# Design review: a nanobody against ribosomal protein uS2c

## The starting interface

The starting design is a 122-residue nanobody modelled on a largely helical surface of uS2c (rps2), a small ribosomal subunit protein from Bigelowiella natans. All structures and binding effects described here are computed, and none has been measured.

Target sequence: MNFELKNFNTIRINKNQTILIKTTNLENSSKEDTYQFILKMLKAGVHFGHKIKKWNPKMSPFIYQKLQGIHIIDIIQSYTYLKKACKLVYSKSLTDNYNTFLFVGTKKQSPIPNSIFYHASRCNSFYINNKWLSGMLTNWENTTRSINTLKYLKVYQKTNMFSKLSMKTHSIIDKKKNRLEKYFGGIQNMTSLPSTVILVGQHNEITASKECRKLGINNITILDTDCNPEFVDLFIPANDDSSSSLNLILGELQVAINIGRQKFCENLKTWKNSSSILKQI

Starting nanobody: EVQLVESGGGLVQPGGSLRLSCAASGSIFSDYYMAWYRQAPGKGRELVAGIYSDDSTSYADSVKGRFTISRDNAKNTLYLQMNSLRPEDTAVYYCATEYYDILTGYSDFDYWGQGTLVTVSS

Predicted starting complex, target first:
Amino acid sequence: MNFELKNFNTIRINKNQTILIKTTNLENSSKEDTYQFILKMLKAGVHFGHKIKKWNPKMSPFIYQKLQGIHIIDIIQSYTYLKKACKLVYSKSLTDNYNTFLFVGTKKQSPIPNSIFYHASRCNSFYINNKWLSGMLTNWENTTRSINTLKYLKVYQKTNMFSKLSMKTHSIIDKKKNRLEKYFGGIQNMTSLPSTVILVGQHNEITASKECRKLGINNITILDTDCNPEFVDLFIPANDDSSSSLNLILGELQVAINIGRQKFCENLKTWKNSSSILKQI
Amino acid sequence: EVQLVESGGGLVQPGGSLRLSCAASGSIFSDYYMAWYRQAPGKGRELVAGIYSDDSTSYADSVKGRFTISRDNAKNTLYLQMNSLRPEDTAVYYCATEYYDILTGYSDFDYWGQGTLVTVSS
């Protein structure tokens, strides 16, 4: 039977690389597929909240039960909100305005900064994973000046004129460049304000959340049991302490962004070809 | 949940207004990205306006300030209010939606209406 081998299916290579699948016979996902994904979320520890004493009562609708001194997050709601967030970032990646995603997470001594860098880098998105400086978005003119200074110093350090400077001058310039790289390296190529910001660790990123709200920028946040859902536009109730939980959630957002960008590229090709055909008629 | 029907097109003078409607069948309208596209004679399709599942909106530069996209989730209806119409707005306008499945990482469906003609001429 060779007729099925002629259907154009593409296969997901891994969670970081997804190829768009086209088939005339692909059906909606089954109950078994949903069950297997929820099991994957449970194995990743998405449902483990903080200690009961540290909870925010406004997270009460998203808590399933108490277990051994910690809150257990309702995994069905975690799945539902993750699904909604992925649909949103997919649709924003689909449009022609070069939607910009900014991943933010700076909590030291946690898996957050590394997970933010890893996933943002793998969907051609920007990140802040060291420290959020007040006014990074609300004072965009100043942020742009800092980015331009960083770019200038990187080029200048490679010039023959720089090689001729004293060792003291070398050290001063190197320190300035390293400080700028630390704070602005992840947004170095960002030419305009982001359309969507993905936040992890609300308590460490409250300034970023407030700046997004002031500017009307979409804010998607992973909310653990000690967080306030009133400060966010769209949230995913989930464990924000575990590397496996963060990587599952940010990985699905990364995949959705990549698929939407791939679909946008395909639409551009299709529309160009259709325009050429219309000219011949 | 598969059908989109546009209405409200017609002939209008420059500077005039029209309101396009798109009726959608199905129970999951609020979860979808909905958009208006247009195709002028001899040109490719272009995005005019979109509305996301969180009710945020986007507009093509050529229509910003003149067109307003909105939806009524209770009626499963998408709207495009077009004001200050210009002859270059003459096109067939299409209602469209996109769906993303987290479980497979794949979208199988582009749902499009049949289109409604808008003509702007004196």

Residues are numbered sequentially along each chain, without an antibody numbering scheme.

CDR3 supplies much of the interface. Its Tyr100 lies against target Cys86, Lys87, Tyr90, Ala256 and Ile259, its Ile102 and Leu103 meet around target Phe37, and its Asp110 forms a salt bridge with target Lys263. From CDR1 and CDR2, Tyr33 and Tyr52 cover the target helix between Leu88 and Thr95. Framework residues Tyr37 and Arg45 rest against target Trp271.

## The base and tip of CDR3

Round 1 makes the mutation E98W, replacing a CDR3 glutamate that hydrogen-bonds to target Tyr90 and touches Leu94. The variant is expected to bind about as well as the starting design, which remains the current lead. The tryptophan keeps the Leu94 contact but loses the hydrogen bond, and the pose shifts, bringing binder Glu1 to target Asn9 and Arg12. The gains and losses may simply cancel.

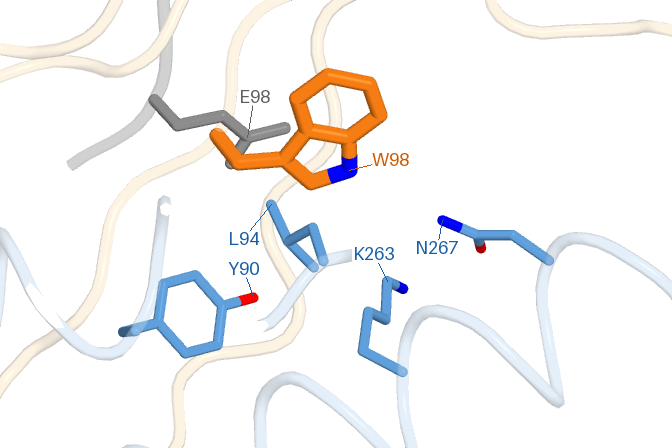
E98W, with the old side chain in gray, the new one in orange, and target Tyr90, Leu94, Lys263 and Asn267 in blue. The close-ups each come from a single predicted structure, whose polar contacts are dashed; a bond that most other predictions lack is treated as absent in the text.

Round 2 tries I102W, where the isoleucine sits among target Phe37, Leu82, Lys83, Cys86 and Glu252. This design is expected to be a stronger binder and becomes the current lead. The tryptophan keeps all those neighbors and also reaches target Tyr79, suggesting that its broad ring fills this largely hydrophobic pocket more completely. The pose adjusts too, letting binder Tyr99 and Asp101 hydrogen-bond to target Asn28 and Ser29, respectively.

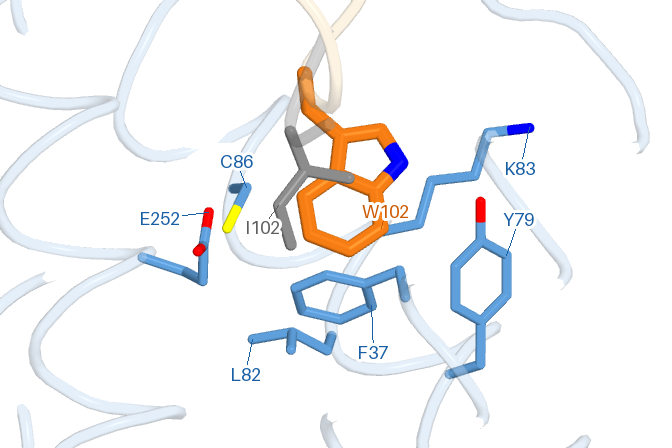
I102W among target Phe37, Tyr79, Leu82, Lys83, Cys86 and Glu252.

Round 3 pairs Y99D with D101V, changing the residues that now bond to target Asn28 and Ser29. A weaker binder is expected, so the pair is dropped. The variant cannot be placed reliably on the target. Losing polar bonds to that loop is a possible cause, but the two mutations cannot be judged separately.

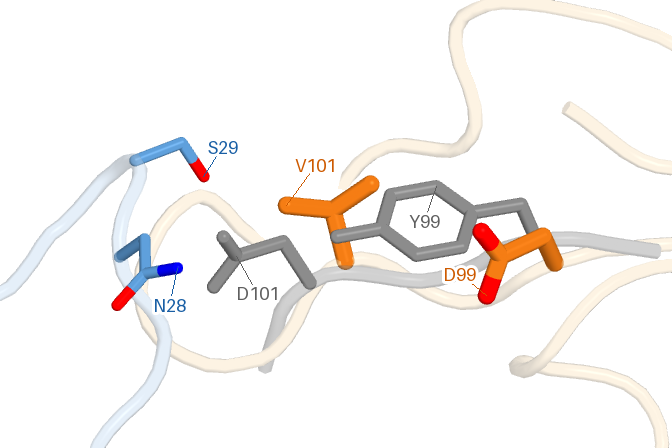
Y99D and D101V with target Asn28 and Ser29.

In round 4, T104V swaps a hydroxyl for a methyl group on a CDR3 residue touching target Ser29. The prediction is that this is probably a weaker binder, and the current lead stands. In a shifted pose, the valine meets target Thr18 and Leu20, while the hydrogen bonds from binder Ser56 to target Lys92 and from binder Tyr99 to target Asn28 disappear. The new contacts may not repay those losses.

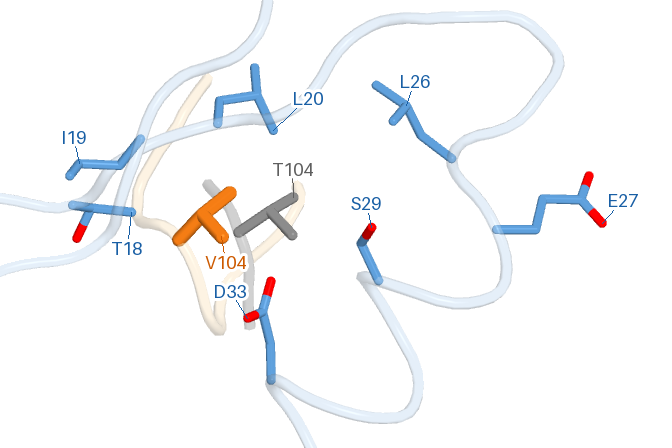
T104V with target residues including Thr18, Leu20 and Ser29.

## CDR2 and the length of CDR3

Round 5 combines S58H in CDR2 with Y106H, S107R and D108Y in CDR3. Binder Ser58 grazes target Thr95, and binder Tyr106 grazes target Leu26 and Asn28. The binder's Ser107 rests on target Tyr90, while its Asp108 has no lasting partner. The variant is expected to be a far weaker binder and is set aside. No dependable pose emerges, so contacts cannot show which mutation does the harm.

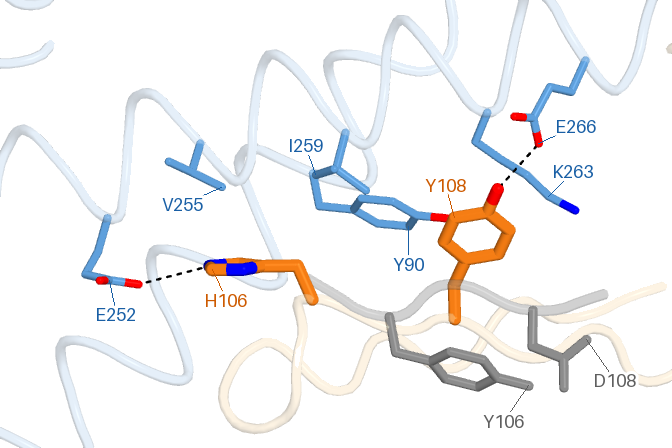
Y106H and D108Y, with the old binder overlaid on the new pose, and target residues including Tyr90, Ile259 and Lys263.

Round 6 makes W102F alone, at the residue lodged among target Phe37, Tyr79, Leu82, Lys83, Cys86 and Glu252. Predicted binding is far weaker, and the tryptophan stays. The variant has no trustworthy placement, but an aromatic ring alone appears insufficient. Since the smaller isoleucine supports a pose in the starting design, shape probably matters as well as size.

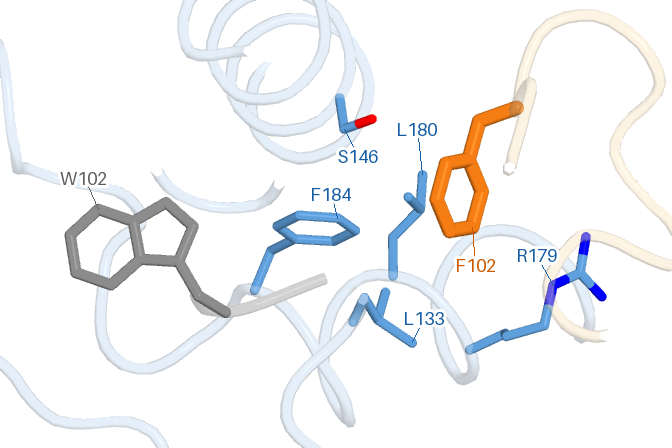
W102F, with the old binder overlaid on the new pose, and target Leu133, Ser146, Arg179, Leu180 and Phe184.

Round 7 brings together S53N, D101E and D108Y. In CDR2, Ser53 only brushes target Leu88. In CDR3, Asp101 hydrogen-bonds to target Ser29, and Asp108 makes no persistent contact. This combination is expected to be a much weaker binder and is not kept. Its position on the target is too uncertain to explain why. It shares D108Y with round 5, which casts suspicion on that mutation without isolating it.

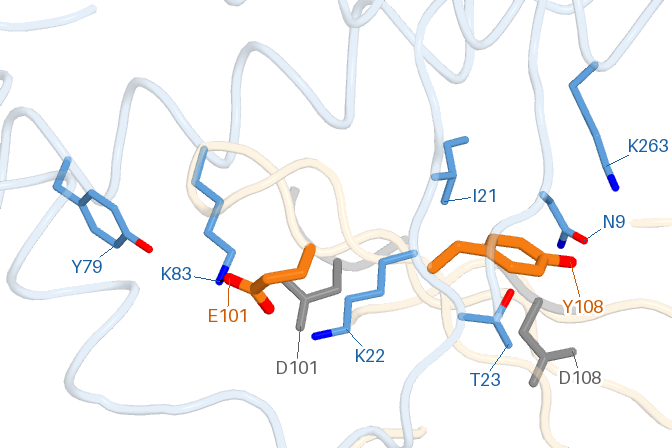
D101E and D108Y with target residues including Lys22, Tyr79, Lys83 and Lys263.

Round 8 combines S53E, D101E, Y106H and F109T. The old serine brushes target Leu88, the aspartate bonds to target Ser29, the tyrosine skims target Leu26 and Asn28, and the phenylalanine lies on target Asn267. The result is expected to be a stronger binder, and all four mutations enter the current lead.

Binder Glu53 now hydrogen-bonds to target Ser91, binder Thr109 touches target Lys263, and framework Trp112 joins the packing on target Trp271. The binder's Glu101 and His106 have no steady partners. Added contact with the helices and Trp271 may outweigh the loosened hold on the target's Ser29 loop, though no single mutation can take the credit.

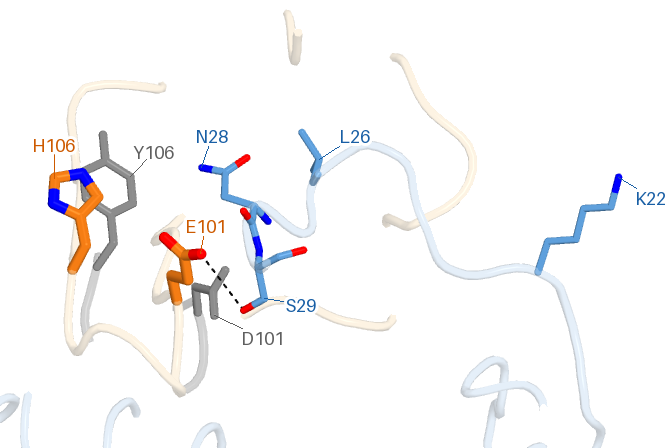
D101E and Y106H with target Lys22, Leu26, Asn28 and Ser29.

## Around target Tyr90 and Ser91

Round 9 tests S58H with E98D. Binder Ser58 has no regular contact in the current lead, while binder Glu98 hydrogen-bonds to target Tyr90 and lies against both it and Leu94. A far weaker binder is expected, and neither mutation is adopted. The shorter acid might reach Tyr90 less easily, or the histidine might crowd its surroundings, but there is no reliable pose to settle the matter.

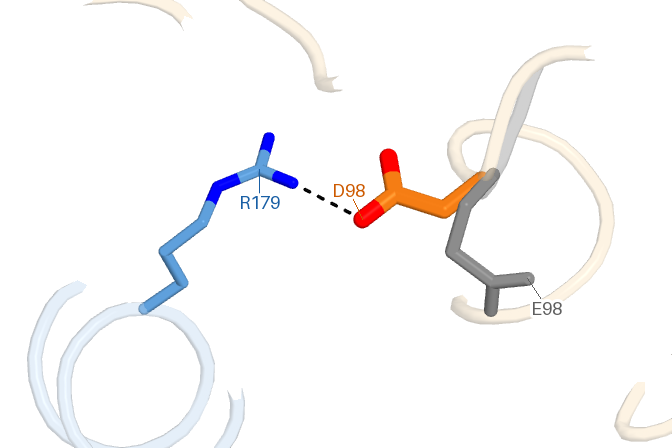
E98D, with the old binder overlaid on the new pose, and target Arg179.

Round 10 repeats S58H and E98D and adds S30D in CDR1 and Y99D in CDR3. Of the four binder residues replaced, only Glu98 holds the target consistently, at Tyr90 and Leu94. Again the design is expected to be far weaker than the current lead and is discarded. It finds no convincing pose, so the added aspartates evidently do not rescue the pair from round 9.

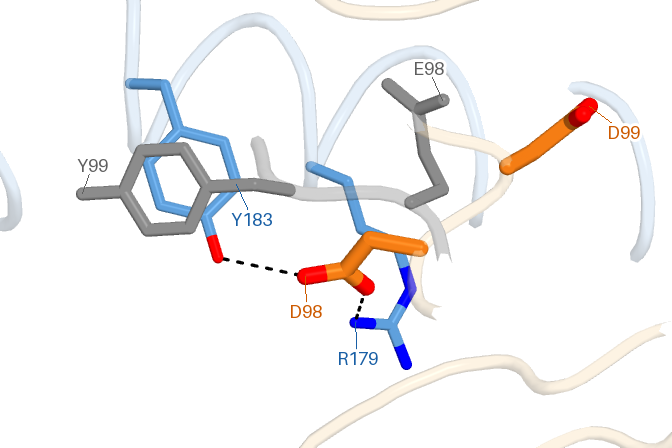
E98D and Y99D, with the old binder overlaid on the new pose, and target Arg179 and Tyr183.

In round 11, E53N replaces the glutamate bonded to target Ser91, and S107R replaces the serine resting on target Tyr90. Binding is expected to weaken greatly, leaving the current lead unchanged. No contacts can be assigned with confidence. S107R also appears in round 5, and a long, positive side chain could be unwelcome near target Lys263, although it is never tested alone.

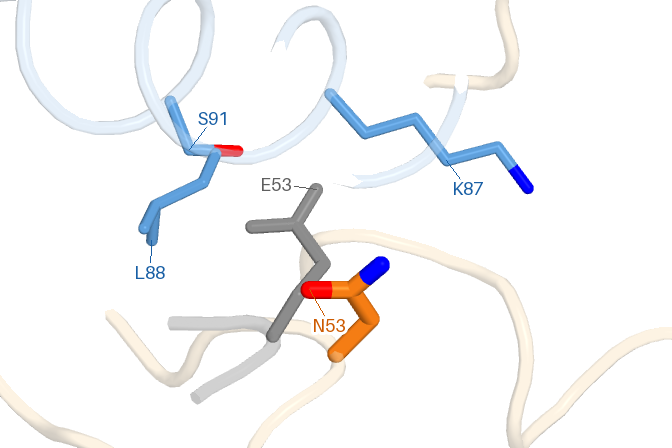
E53N with target Lys87, Leu88 and Ser91.

Round 12 groups E53N, E98D and Y99D. Beforehand, binder Glu53 bonds to target Ser91, binder Glu98 bonds to target Tyr90, and binder Tyr99 has no stable partner. This variant is expected to be a stronger binder and takes over as the current lead.

Binder Asn53 hydrogen-bonds to the backbone of target Lys84 and touches Leu88. Binder Asp98 keeps the Tyr90 bond and adds a salt bridge to target Lys263, which also gains a salt bridge from binder Asp110 and a hydrogen bond from the backbone of binder Ser107. The new Asp99 makes no steady contact. The polar network around Lys263 plausibly explains the gain. Each of these mutations has already appeared in a design predicted to be weaker, so a poor combination does not rule out its members.

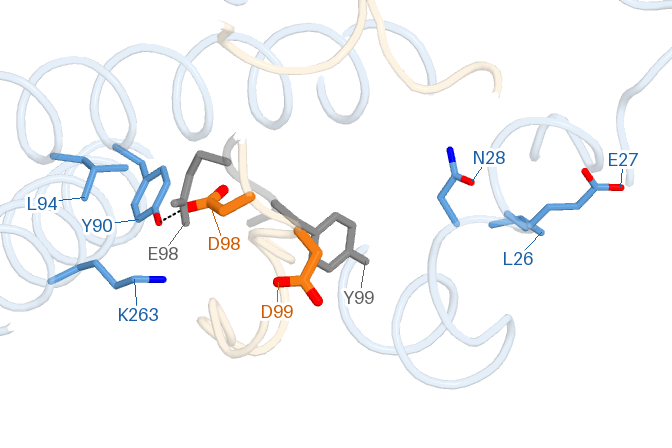
E98D and Y99D with target residues including Asn28, Tyr90, Leu94 and Lys263.

## The Phe37 pocket and the Ile259 helix of the target

Round 13 applies W102Q and S107W. The tryptophan being replaced occupies the target's Phe37 pocket, and the serine touches target Tyr90 while bonding through its backbone to Lys263. The expectation is a far weaker binder, and the pair is rejected. Binder Gln102 leaves the pocket to hydrogen-bond with target Glu252 and touch Val255, while binder Trp107 lies on target Ile259. Lost pocket packing is the likely cause, in keeping with rounds 2 and 6, though bulk at position 107 may contribute.

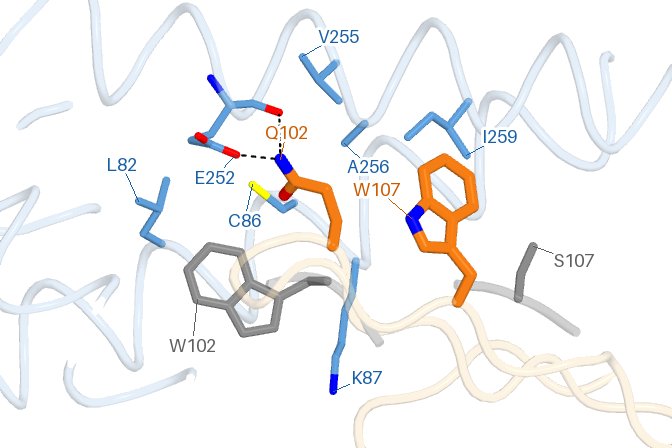
W102Q and S107W with target residues including Leu82, Cys86, Glu252, Val255 and Ile259.

Round 14 couples G105I with S107Q, changing a glycine that just reaches target Ile259 and the same serine beside target Tyr90 and Lys263. Predicted binding is essentially unchanged, so the current lead is retained. The isoleucine still only grazes Ile259, and the glutamine loses the serine's contacts. Gains elsewhere, including a salt bridge from binder Glu101 to target Lys83, may compensate.

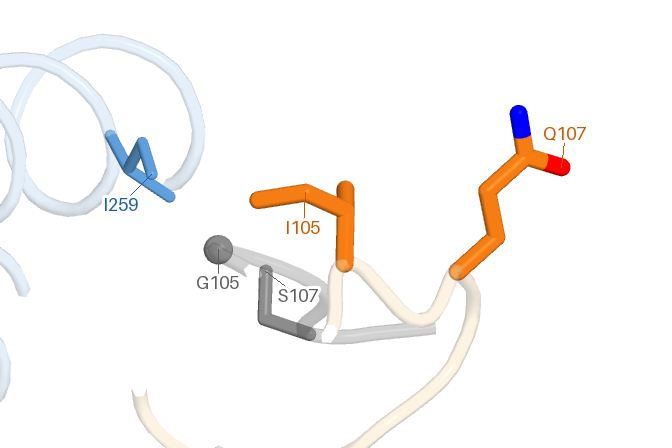
G105I and S107Q, with the old binder overlaid on the new pose, and target Ile259.

## The whole interface

The best design overall comes from round 12 and differs from the start by S53N, E98D, Y99D, D101E, I102W, Y106H and F109T. It is expected to be a far stronger binder than the starting nanobody, and its interface is predicted with moderate confidence.

Final nanobody: EVQLVESGGGLVQPGGSLRLSCAASGSIFSDYYMAWYRQAPGKGRELVAGIYNDDSTSYADSVKGRFTISRDNAKNTLYLQMNSLRPEDTAVYYCATDDYEWLTGHSDTDYWGQGTLVTVSS

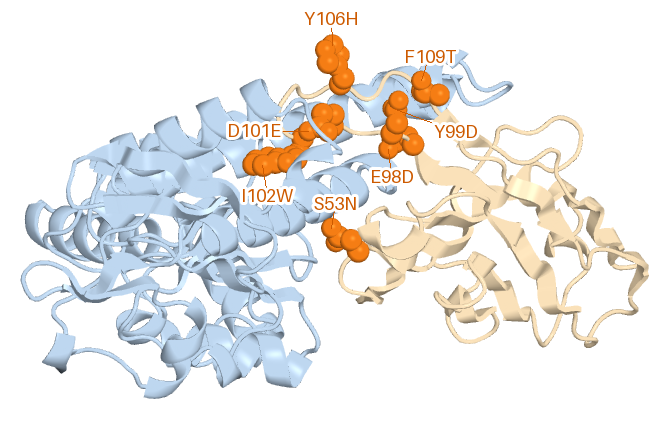
The final complex, with the target in pale blue, the binder in pale orange and the side chains that differ from the start as orange spheres.

The predictions favor tryptophan at binder position 102, set among target Phe37, Tyr79, Leu82 and Cys86, with the binder's hydrophobic Leu103 alongside. This is the only gain traced to a single mutation. Binder tyrosines 33, 52 and 100 cover the target helix from Lys87 to Thr95, and framework Tyr37, Arg45 and Trp112 surround target Trp271, although none of these is tested by mutation.

Around that core, the favored designs carry an acid at binder position 98 to bond with target Tyr90. In the best design it is an aspartate that shares target Lys263 with binder Asp110. Binder position 53 suits a hydrogen-bonding side chain, either glutamate or asparagine depending on the accompanying mutations.

The predictions argue against phenylalanine at binder position 102, and probably against glutamine there and valine at 104. S58H, D108Y and arginine or tryptophan at 107 occur only in combinations expected to bind far more weakly, so they warrant caution even though their individual effects are unknown. At position 107, the safer choice appears to be a neutral polar residue such as serine or glutamine.